# Reshaping a nanobody against a Chloroflexota response regulator

The nanobody in this tutorial covers a largely helical surface, where the end of one helix and its adjoining loop lie beside a second helix. Small polar side chains mix there with hydrophobic ones and arginines. The surface belongs to a response regulator transcription factor from a Chloroflexota bacterium. All structures and binding outcomes here are computed, and none comes from an experiment.

Target sequence: MTVWCHTHSHIIQRHAIVPRRSRTDGLTGREVEILRRVTSGLTNRQLAEELGVSTRTIDAHLRSVYAKLGVKSRSAATRYAIEHHLV

Starting nanobody: EVKLVESGGGLVQPGGSLRLSCAASGFTSDFNWMGWYRQTPGKQRDLVADIIIGHPPNYGDSVKGRFTISRDNTKNTVYLQMNSLKPEDTAVYYCAAIPRTTGGILYWGQGTQVTVSS

Predicted starting complex, target first:
């Protein structure tokens, strides 16, 4: 049985039916990388270590990411990322 | 290389039950998020259920109260217990997971067919 995966969805979306702007267009490259690590379950301390910054800086990034996504929690951010193909 | 292997699909009568399993291999760590999606021909893939470590399970509206997602943390395995099956549950069911150590990469299984037929 051929497995259907979201790879075809990514290809279709790349071919210009995607709206010119989406809510995810507001994330910087750094914010996308932070979001991906959140989806894999890294703590704020682990994020700070990987990125070479303070945990206070990570907290600020996460507040910005959550505000841009319209979510209030790590679990909501994780589900948002899956739903919007940010992972 | 991460592999997700689904099992437990098949043919069942309405009102029956099935238990799907998804075994993960190729990693030494747990998964933060694991879930099940289903797809019927010509339609988009729909969320059935998901589980995040430390959080209550989440379910699609059409399966709440009938399906239960669980995980065995010692085996990197997620289960979907499907009770009170209806013909509308007929679909290919896909397991998906995000490993804790891969920077948020989402992996998909090959899918298993579930057919509910009177």
């Amino acid at each position: 049985m051929t497995v259907w995966c979201h790879t075809h969805s990514h290809i279709i979306q790349r071919h210009a039916i995607v709206p010119r702007r989406s809510r995810t267009d507001g994330l910087t490259g750094r914010e996308v990388e932070i979001l991906r690590r959140v989806t894999s379950g890294l703590t704020n301390r682990q994020l700070a270590e990987e990125l070479g910054v303070s945990t206070r800086t990570i907290d600020a990034h996460l507040r910005s990411v959550y505000a841009k996504l319209g979510v209030k929690s790590r679990s909501a951010a994780t589900r948002y990322a899956i739903e919007h193909h940010l992972v | 290389e991460v592999k997700l292997v689904e099992s437990g699909g098949g043919l069942v009568q309405p009102g029956g039950s099935l238990r799907l399993s998804c075994a993960a291999s190729g990693f030494t760590s747990d998964f933060n998020w694991m879930g099940w999606y289903r797809q019927t021909p010509g339609k988009q893939r729909d969320l059935v259920a998901d589980i995040i470590i430390g959080h209550p399970p989440n379910y699609g509206d059409s399966v709440k109260g009938r399906f239960t997602i669980s995980r065995d943390n010692t085996k990197n395995t997620v289960y979907l217990q499907m009770n009170s099956l209806k013909p509308e549950d007929t679909a290919v069911y896909y397991c998906a997971a995000i490993p804790r150590t891969t920077g948020g990469i989402l992996y998909w299984g090959q899918g298993t067919q579930v057919t509910v037929s009177s």

Residues are numbered sequentially along each chain, without an antibody numbering scheme. Each round makes substitutions in the template, the best design so far, within its binding loops CDR1, CDR2 and CDR3.

## Round 1: N32Q and N58D

N32 in CDR1 hydrogen-bonds to the target's T39 backbone and rests against S40 and G41, while N58 in CDR2 lies against target R79. What happens when the first grows longer and the second turns acidic?

Predicted binding is much weaker, and no reliable pose emerges. An acid beside arginine looks attractive, but glutamine may overshoot the backbone bond. Either substitution could be responsible.

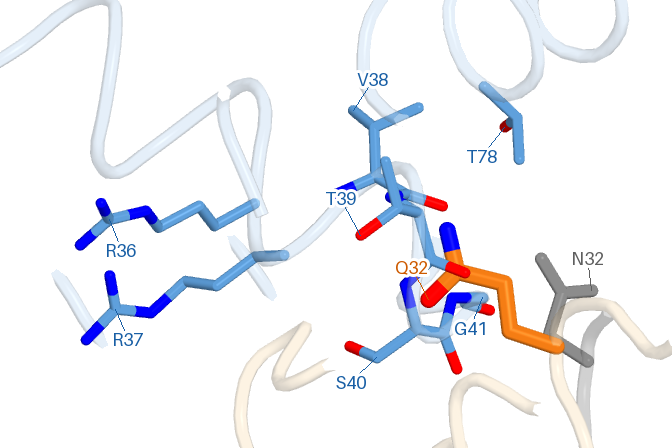
N32Q laid onto the earlier pose near target T39, S40 and G41, with the old side chain gray, the new one orange and target residues blue. Throughout, dashed lines are the polar contacts of just the one model drawn; the discussion ignores those that don't recur across predictions.

## Round 2: T102R and G103I

In CDR3, T102 has no steady contact, and G103 only grazes target R36, R37 and S40. How do larger side chains fare here?

This variant is expected to be a much stronger binder and becomes the template. I103 settles against target R36 and R37, probably using their hydrocarbon stems, while R102 merely brushes S40. The backbones of binder P99 and G104 gain hydrogen bonds to target S40, although binder I52 leaves target R79. Together, the substitutions seem to seat the loop better.

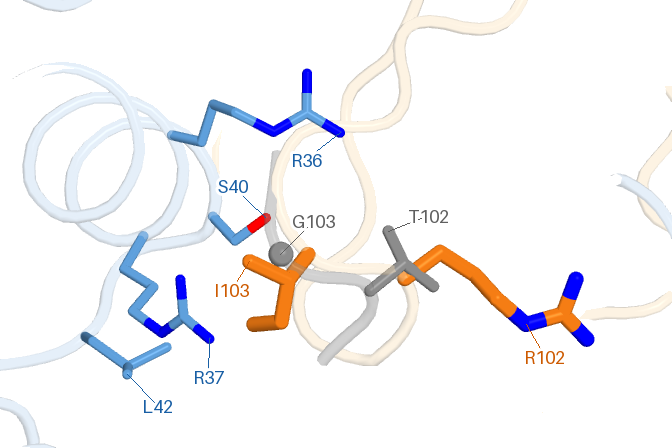
G103I and T102R beside target R36, R37, S40 and L42.

## Round 3: W33P and I98L

W33 in CDR1 covers target T78 and I82, and I98 in CDR3 meets target T39, S40 and I82. Can proline and leucine stand in?

The pair makes predicted binding far weaker, leaving the pose uncertain. Proline removes a broad ring and constrains the backbone, while leucine branches differently, so either might spoil the fit around target I82.

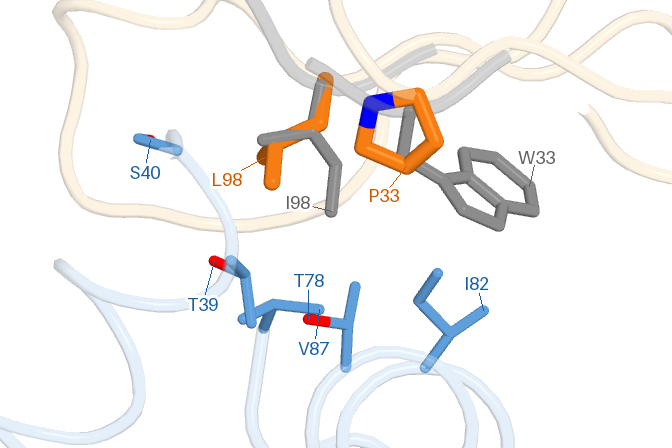
W33P and I98L laid onto the earlier pose near target T39, T78 and I82.

## Round 4: R100K and L106T

In CDR3, R100 skims target S40 and G41, and L106 leans on target V87. What comes of keeping the first position positive and making the second smaller and more polar?

A weaker binder is expected. K100 only grazes target S40, and T106 scarcely reaches I82 and V87. Binder Q39, T101 and R102 gain contacts with target W4, S40 and E50, respectively, but binder N32 and I103 lose packing against T39 and R37. The lost packing may outweigh the gains.

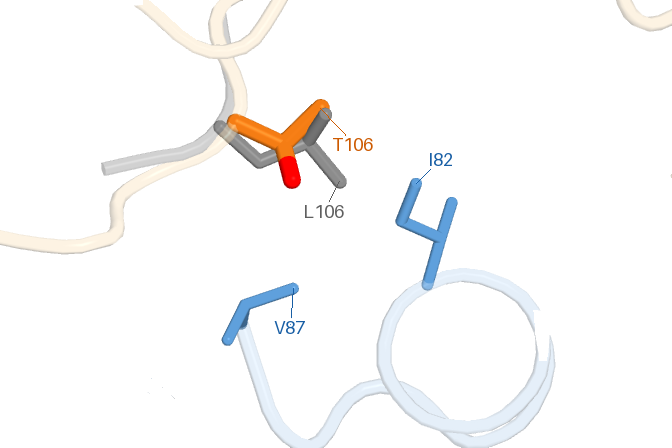
L106T near target I82 and V87, with the old binder laid onto the new pose.

## Round 5: R100H and I105D

R100 only skims the target's S40 and G41, and I105, also in CDR3, lightly touches target R36. Are such marginal positions free to take histidine and aspartate?

Predicted binding is much weaker, with no dependable placement of the nanobody. Those faint contacts do not explain the drop, which might reflect a change in loop shape.

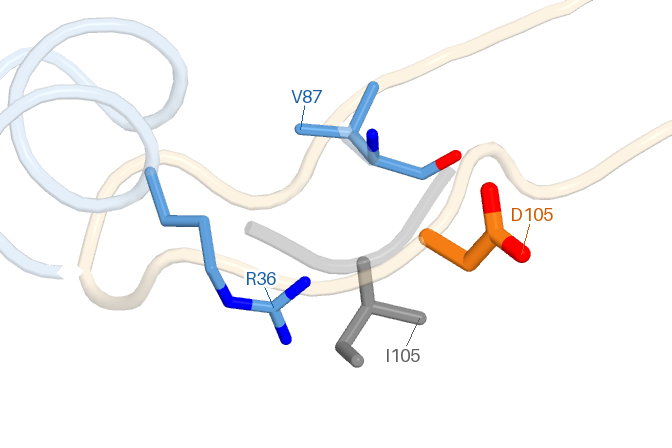
I105D laid onto the earlier pose near target R36 and V87.

## Round 6: R100H and G104N

G104 in CDR3 hydrogen-bonds through its backbone to target S40, which binder R100 brushes. What if G104 becomes asparagine alongside R100H?

The result is a much weaker predicted binder whose pose is unresolved. Glycine may allow a backbone shape that other residues resist, though R100H could also contribute.

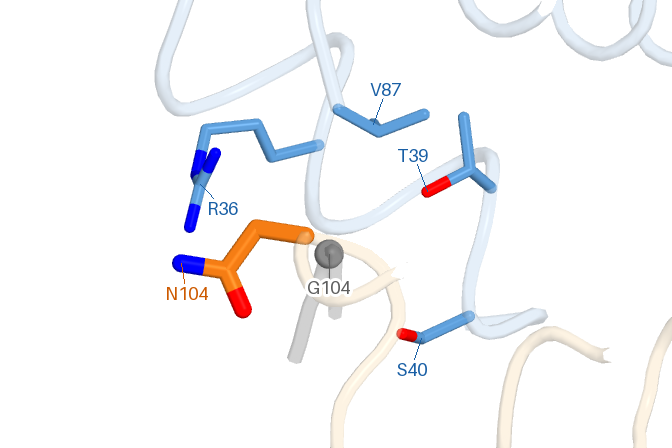
G104N laid onto the earlier pose near target R36, T39 and S40.

## Round 7: L106F

Binder L106 sits against the target's hydrophobic V87. Does phenylalanine suit the same spot?

Binding is predicted to be far weaker, and no trustworthy pose is found. Since both side chains are hydrophobic, the ring's size or rigidity is the likely difficulty.

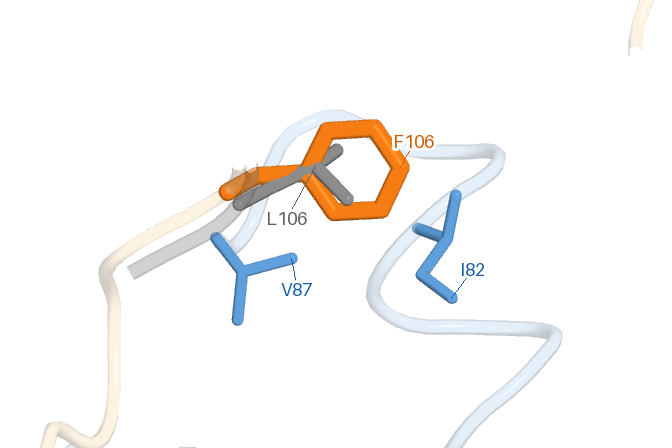
L106F laid onto the earlier pose beside target I82 and V87.

## Round 8: P56D and G104E

P56 in CDR2 just reaches target R79, while the binder's G104 backbone bonds to target S40. How does this arginine-bearing surface receive two acids?

The variant is expected to bind much more weakly, and its contacts cannot be assigned reliably. Proline and glycine both shape loops, so losing them may cost more than charge attraction returns.

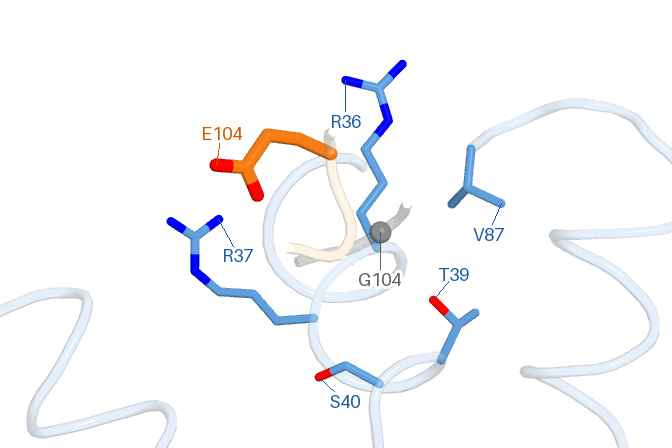
G104E near target R36, R37 and S40.

## Round 9: N32L and I105E

Binder N32 bonds to the target's T39 backbone and nestles against T39 through G41, while binder I105 grazes target R36. What do leucine and glutamate do in their places?

They leave predicted binding much weaker and the pose in doubt. Leucine resembles asparagine in size but cannot make its side-chain hydrogen bond, a plausible cause that is not separable from I105E.

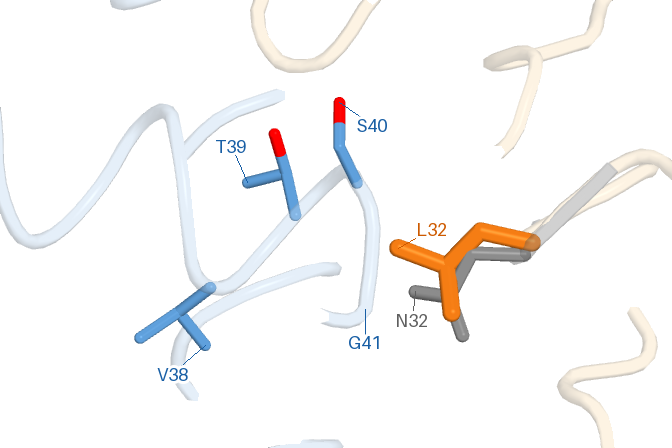
N32L laid onto the earlier pose near target V38 through G41.

## Round 10: N32L and L106I

N32L again replaces the partner of target T39, now with an isomer swap at binder L106, which contacts target V87. Does this pairing behave differently?

Again a much weaker binder is predicted, without a settled pose. The shared N32L is a suspect, but isoleucine's branching could matter too.

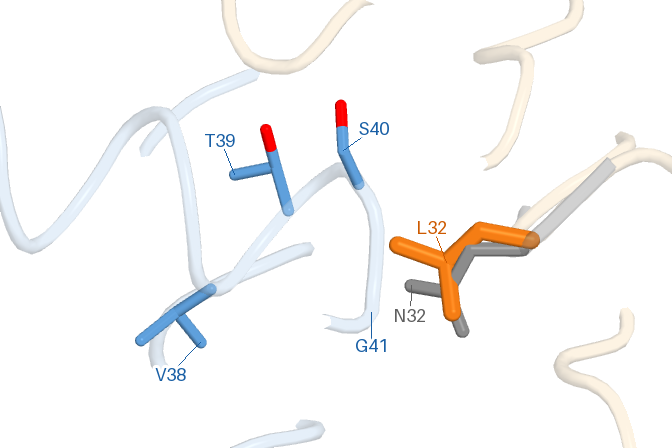
N32L overlaid on the earlier pose beside target T39, S40 and G41.

## Round 11: L106T

What does threonine do by itself in place of binder L106, the neighbor of target V87?

Predicted binding is weaker. T106 makes only glancing contact with target I82 and V87, probably being too short and polar. Taken with L106F, this suggests a site suited to leucine's size and shape.

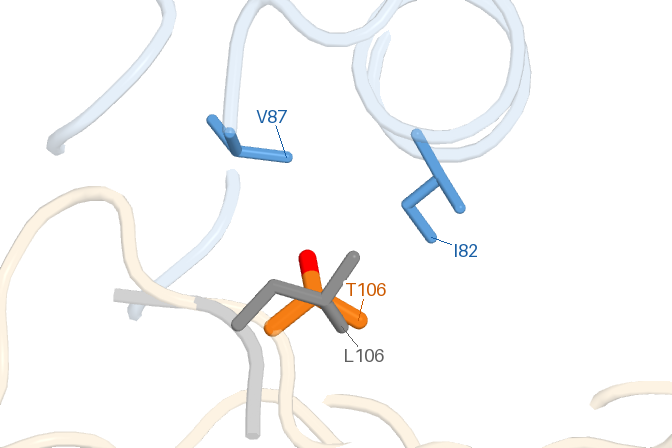
L106T beside target I82 and V87.

## Round 12: N58D and I98V

Binder N58 lies along target R79, and binder I98 fits against target T39, S40 and I82. Are two close chemical relatives interchangeable with them?

Together they give far weaker predicted binding and no convincing pose. Valine may leave a gap, but N58D also appeared in round 1, and neither is tested alone.

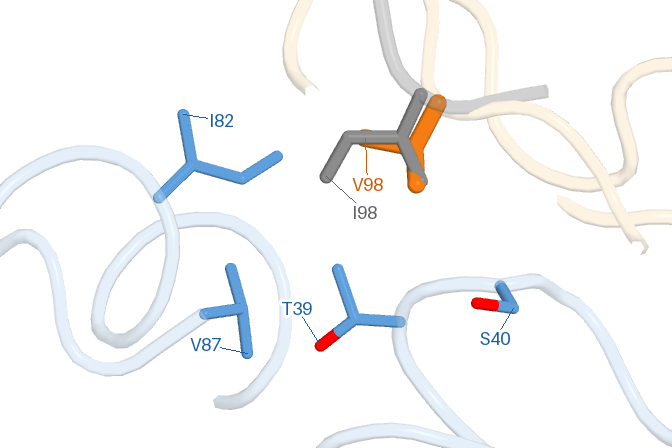
I98V among target T39, S40, I82 and V87.

## Round 13: N32W

Can tryptophan take over from binder N32, which bonds to the target's T39 backbone and touches T39 through G41?

This design is expected to be a much weaker binder. W32 keeps the hydrogen bond and the packing against target S40 and G41, and binder T101 and R102 gain bonds to target S40 and E50. However, binder P99 and G104 lose their bonds to S40, and I103 slips off target R37. The bulky ring probably disturbs the seating of CDR3.

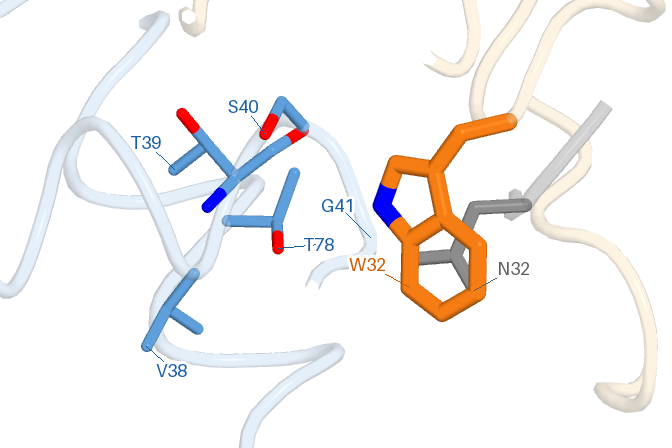
N32W near target T39, S40, G41 and T78.

## Round 14: G104Y

Binder G104 holds target S40 through its backbone alone. What does adding a tyrosine side chain do?

Predicted binding becomes much weaker. Y104 lies against target R36, T39 and V87, and binder I52 and R102 pick up target R79 and E50. Yet the pose shifts: binder positions 99 and 104 lose their bonds to target S40, and binder N32 and Y37 lose packing against target T39 and I82. Making room for the ring apparently costs more than it returns.

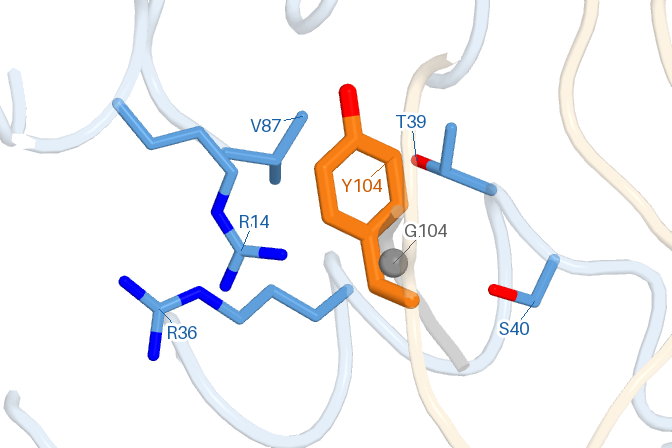
G104Y near target R36, T39 and V87, with the old binder laid onto the new pose.

## Round 15: W33Y

Binder W33 spreads over target T78 and I82. How does a smaller aromatic residue compare?

Predicted binding is stronger, and W33Y joins the template. Y33 keeps both contacts, while binder L106 now also reaches target I82. The smaller ring may let its neighbors fit more closely.

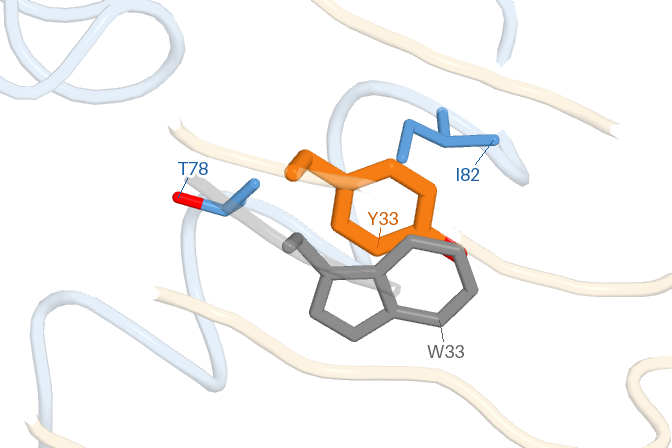
W33Y against target T78 and I82.

## Round 16: N58Q and I103T

Binder N58 contacts target R79. Binder I103 rests on target R36 and R37, and in this template its backbone also bonds to R36. What follows from glutamine and threonine here?

A much weaker binder is expected. Q58 adds a hydrogen bond to target R79, but T103 hardly reaches R36. The pose shifts, breaking bonds from binder P99 and G104 to target S40 and from binder Y37 to target E83. Losing isoleucine's packing plausibly loosens CDR3, though N58Q may share the responsibility.

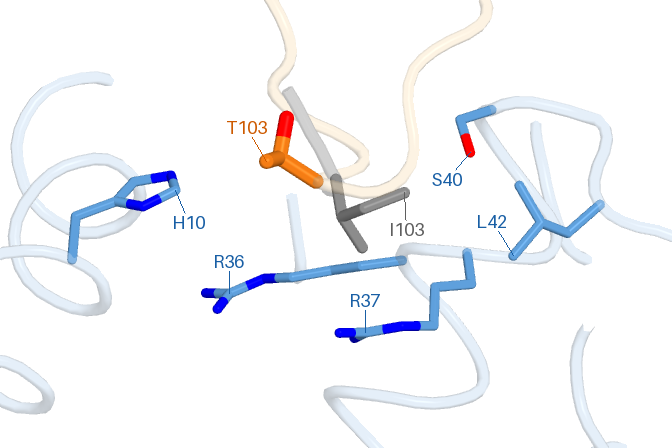
I103T near target R36, R37 and S40.

## Round 17: I52Y and H55Y

In CDR2, I52 meets target S75 and T78, while H55 only brushes S75. What happens with tyrosine at both positions?

The pair gives stronger predicted binding, and both enter the template. Y52 hydrogen-bonds to target R74 and the V38 backbone while lying against R74, S75 and T78. Y55 covers target S73 through S75. As the pose shifts, binder T101 replaces P99 in bonding to target S40, binder R102 forms a salt bridge with target E50, and binder Y37 leaves target E83. The tyrosines probably help by combining reach, flat surfaces and polar tips.

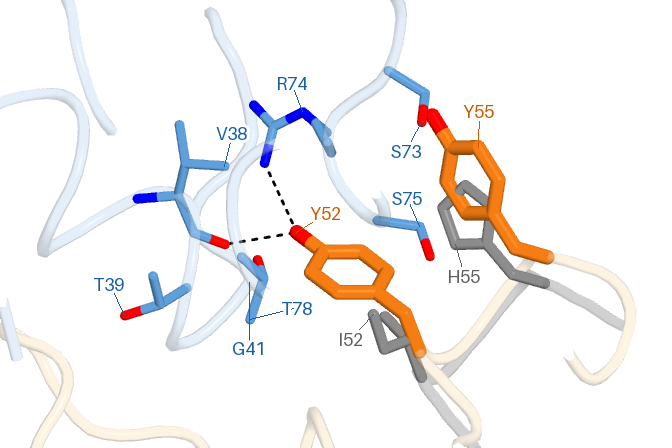
I52Y and H55Y near target V38, S73, R74, S75 and T78.

## Round 18: Y52V and I103G

Binder Y52 bonds to target V38 and R74 and covers S75 and T78, while binder I103 rests on target R36 and R37. Can smaller residues serve?

Predicted binding is far weaker. V52 retains only target S75, and G103 just grazes S40. Binder Y55 also loses target S73, and binder G104 loses a backbone bond to target R36. Stripping contact from both loops likely explains the decline.

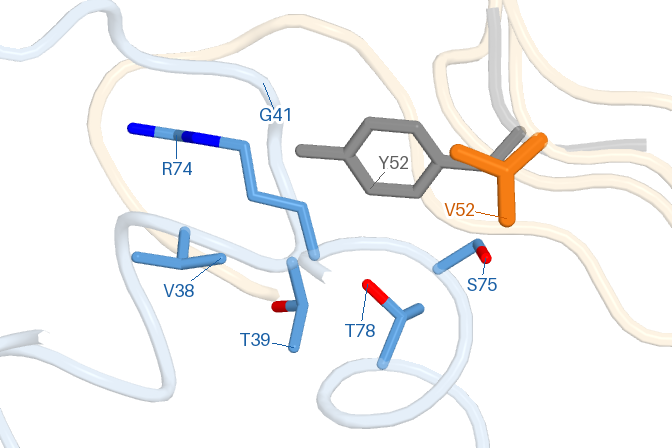
Y52V near target V38, R74, S75 and T78.

## Round 19: Y52N and T101L

Binder Y52 links target V38 and R74, and T101 in CDR3 bonds through its backbone to target S40. Can asparagine and leucine fill these roles?

The variant is expected to be a much weaker binder, and its placement is uncertain. Asparagine can hydrogen-bond but probably lacks the reach, while the effect of T101L cannot be separated.

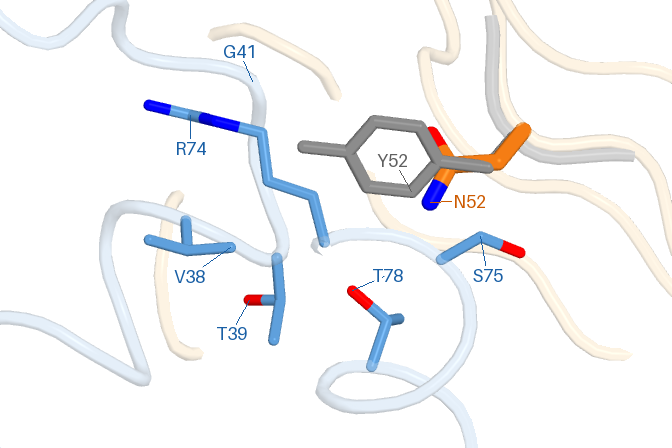
Y52N laid onto the earlier pose near target V38, R74 and T78.

## What the predictions favor on this target

The best design is the template from round 17, carrying W33Y, I52Y, H55Y, T102R and G103I. Its interface is modelled with confidence, and its predicted binding is much stronger than the starting nanobody's.

Final sequence: EVKLVESGGGLVQPGGSLRLSCAASGFTSDFNYMGWYRQTPGKQRDLVADIYIGYPPNYGDSVKGRFTISRDNTKNTVYLQMNSLKPEDTAVYYCAAIPRTRIGILYWGQGTQVTVSS

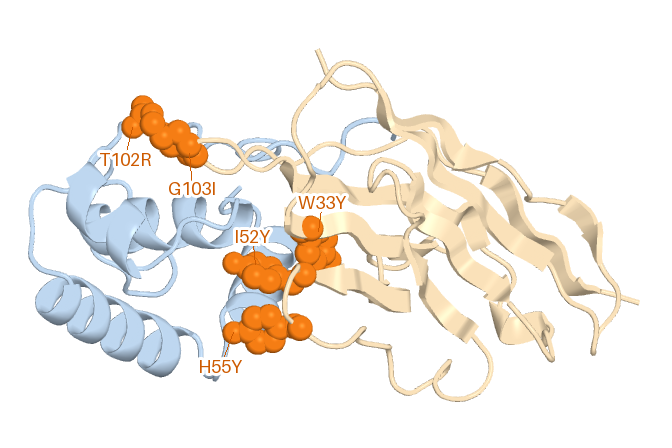
The whole final complex, with the target pale blue, the binder pale orange and side chains that differ from the start as orange spheres.

Along target R36 to G41, the predictions favor a close fit with backbone hydrogen bonds. The binder supplies compact, polar N32, hydrophobic I98 and I103, and the backbones of T101 and G104. Its R102 pairs with target E50, though it also sits near the like charge of target R37.

Around target T78, I82 and V87, they favor well-sized packing groups: tyrosine over tryptophan at binder position 33 and leucine at 106, supported by framework Y37 and W108. Near target S73 to S75, they favor tyrosines at binder positions 52 and 55, introduced as a pair. Target R79 keeps a salt bridge with binder D50 and packs against binder L47 and N58.

The clearest things to avoid are large rings at binder positions 32, 104 and 106, and threonine at 106. Shrinking position 52 or 103, or adding acidic residues, also accompanies weaker predicted binding, although only in paired substitutions. New contacts alone are a poor guide, since several variants gain them while losing the existing hold around target S40 and are expected to bind more weakly.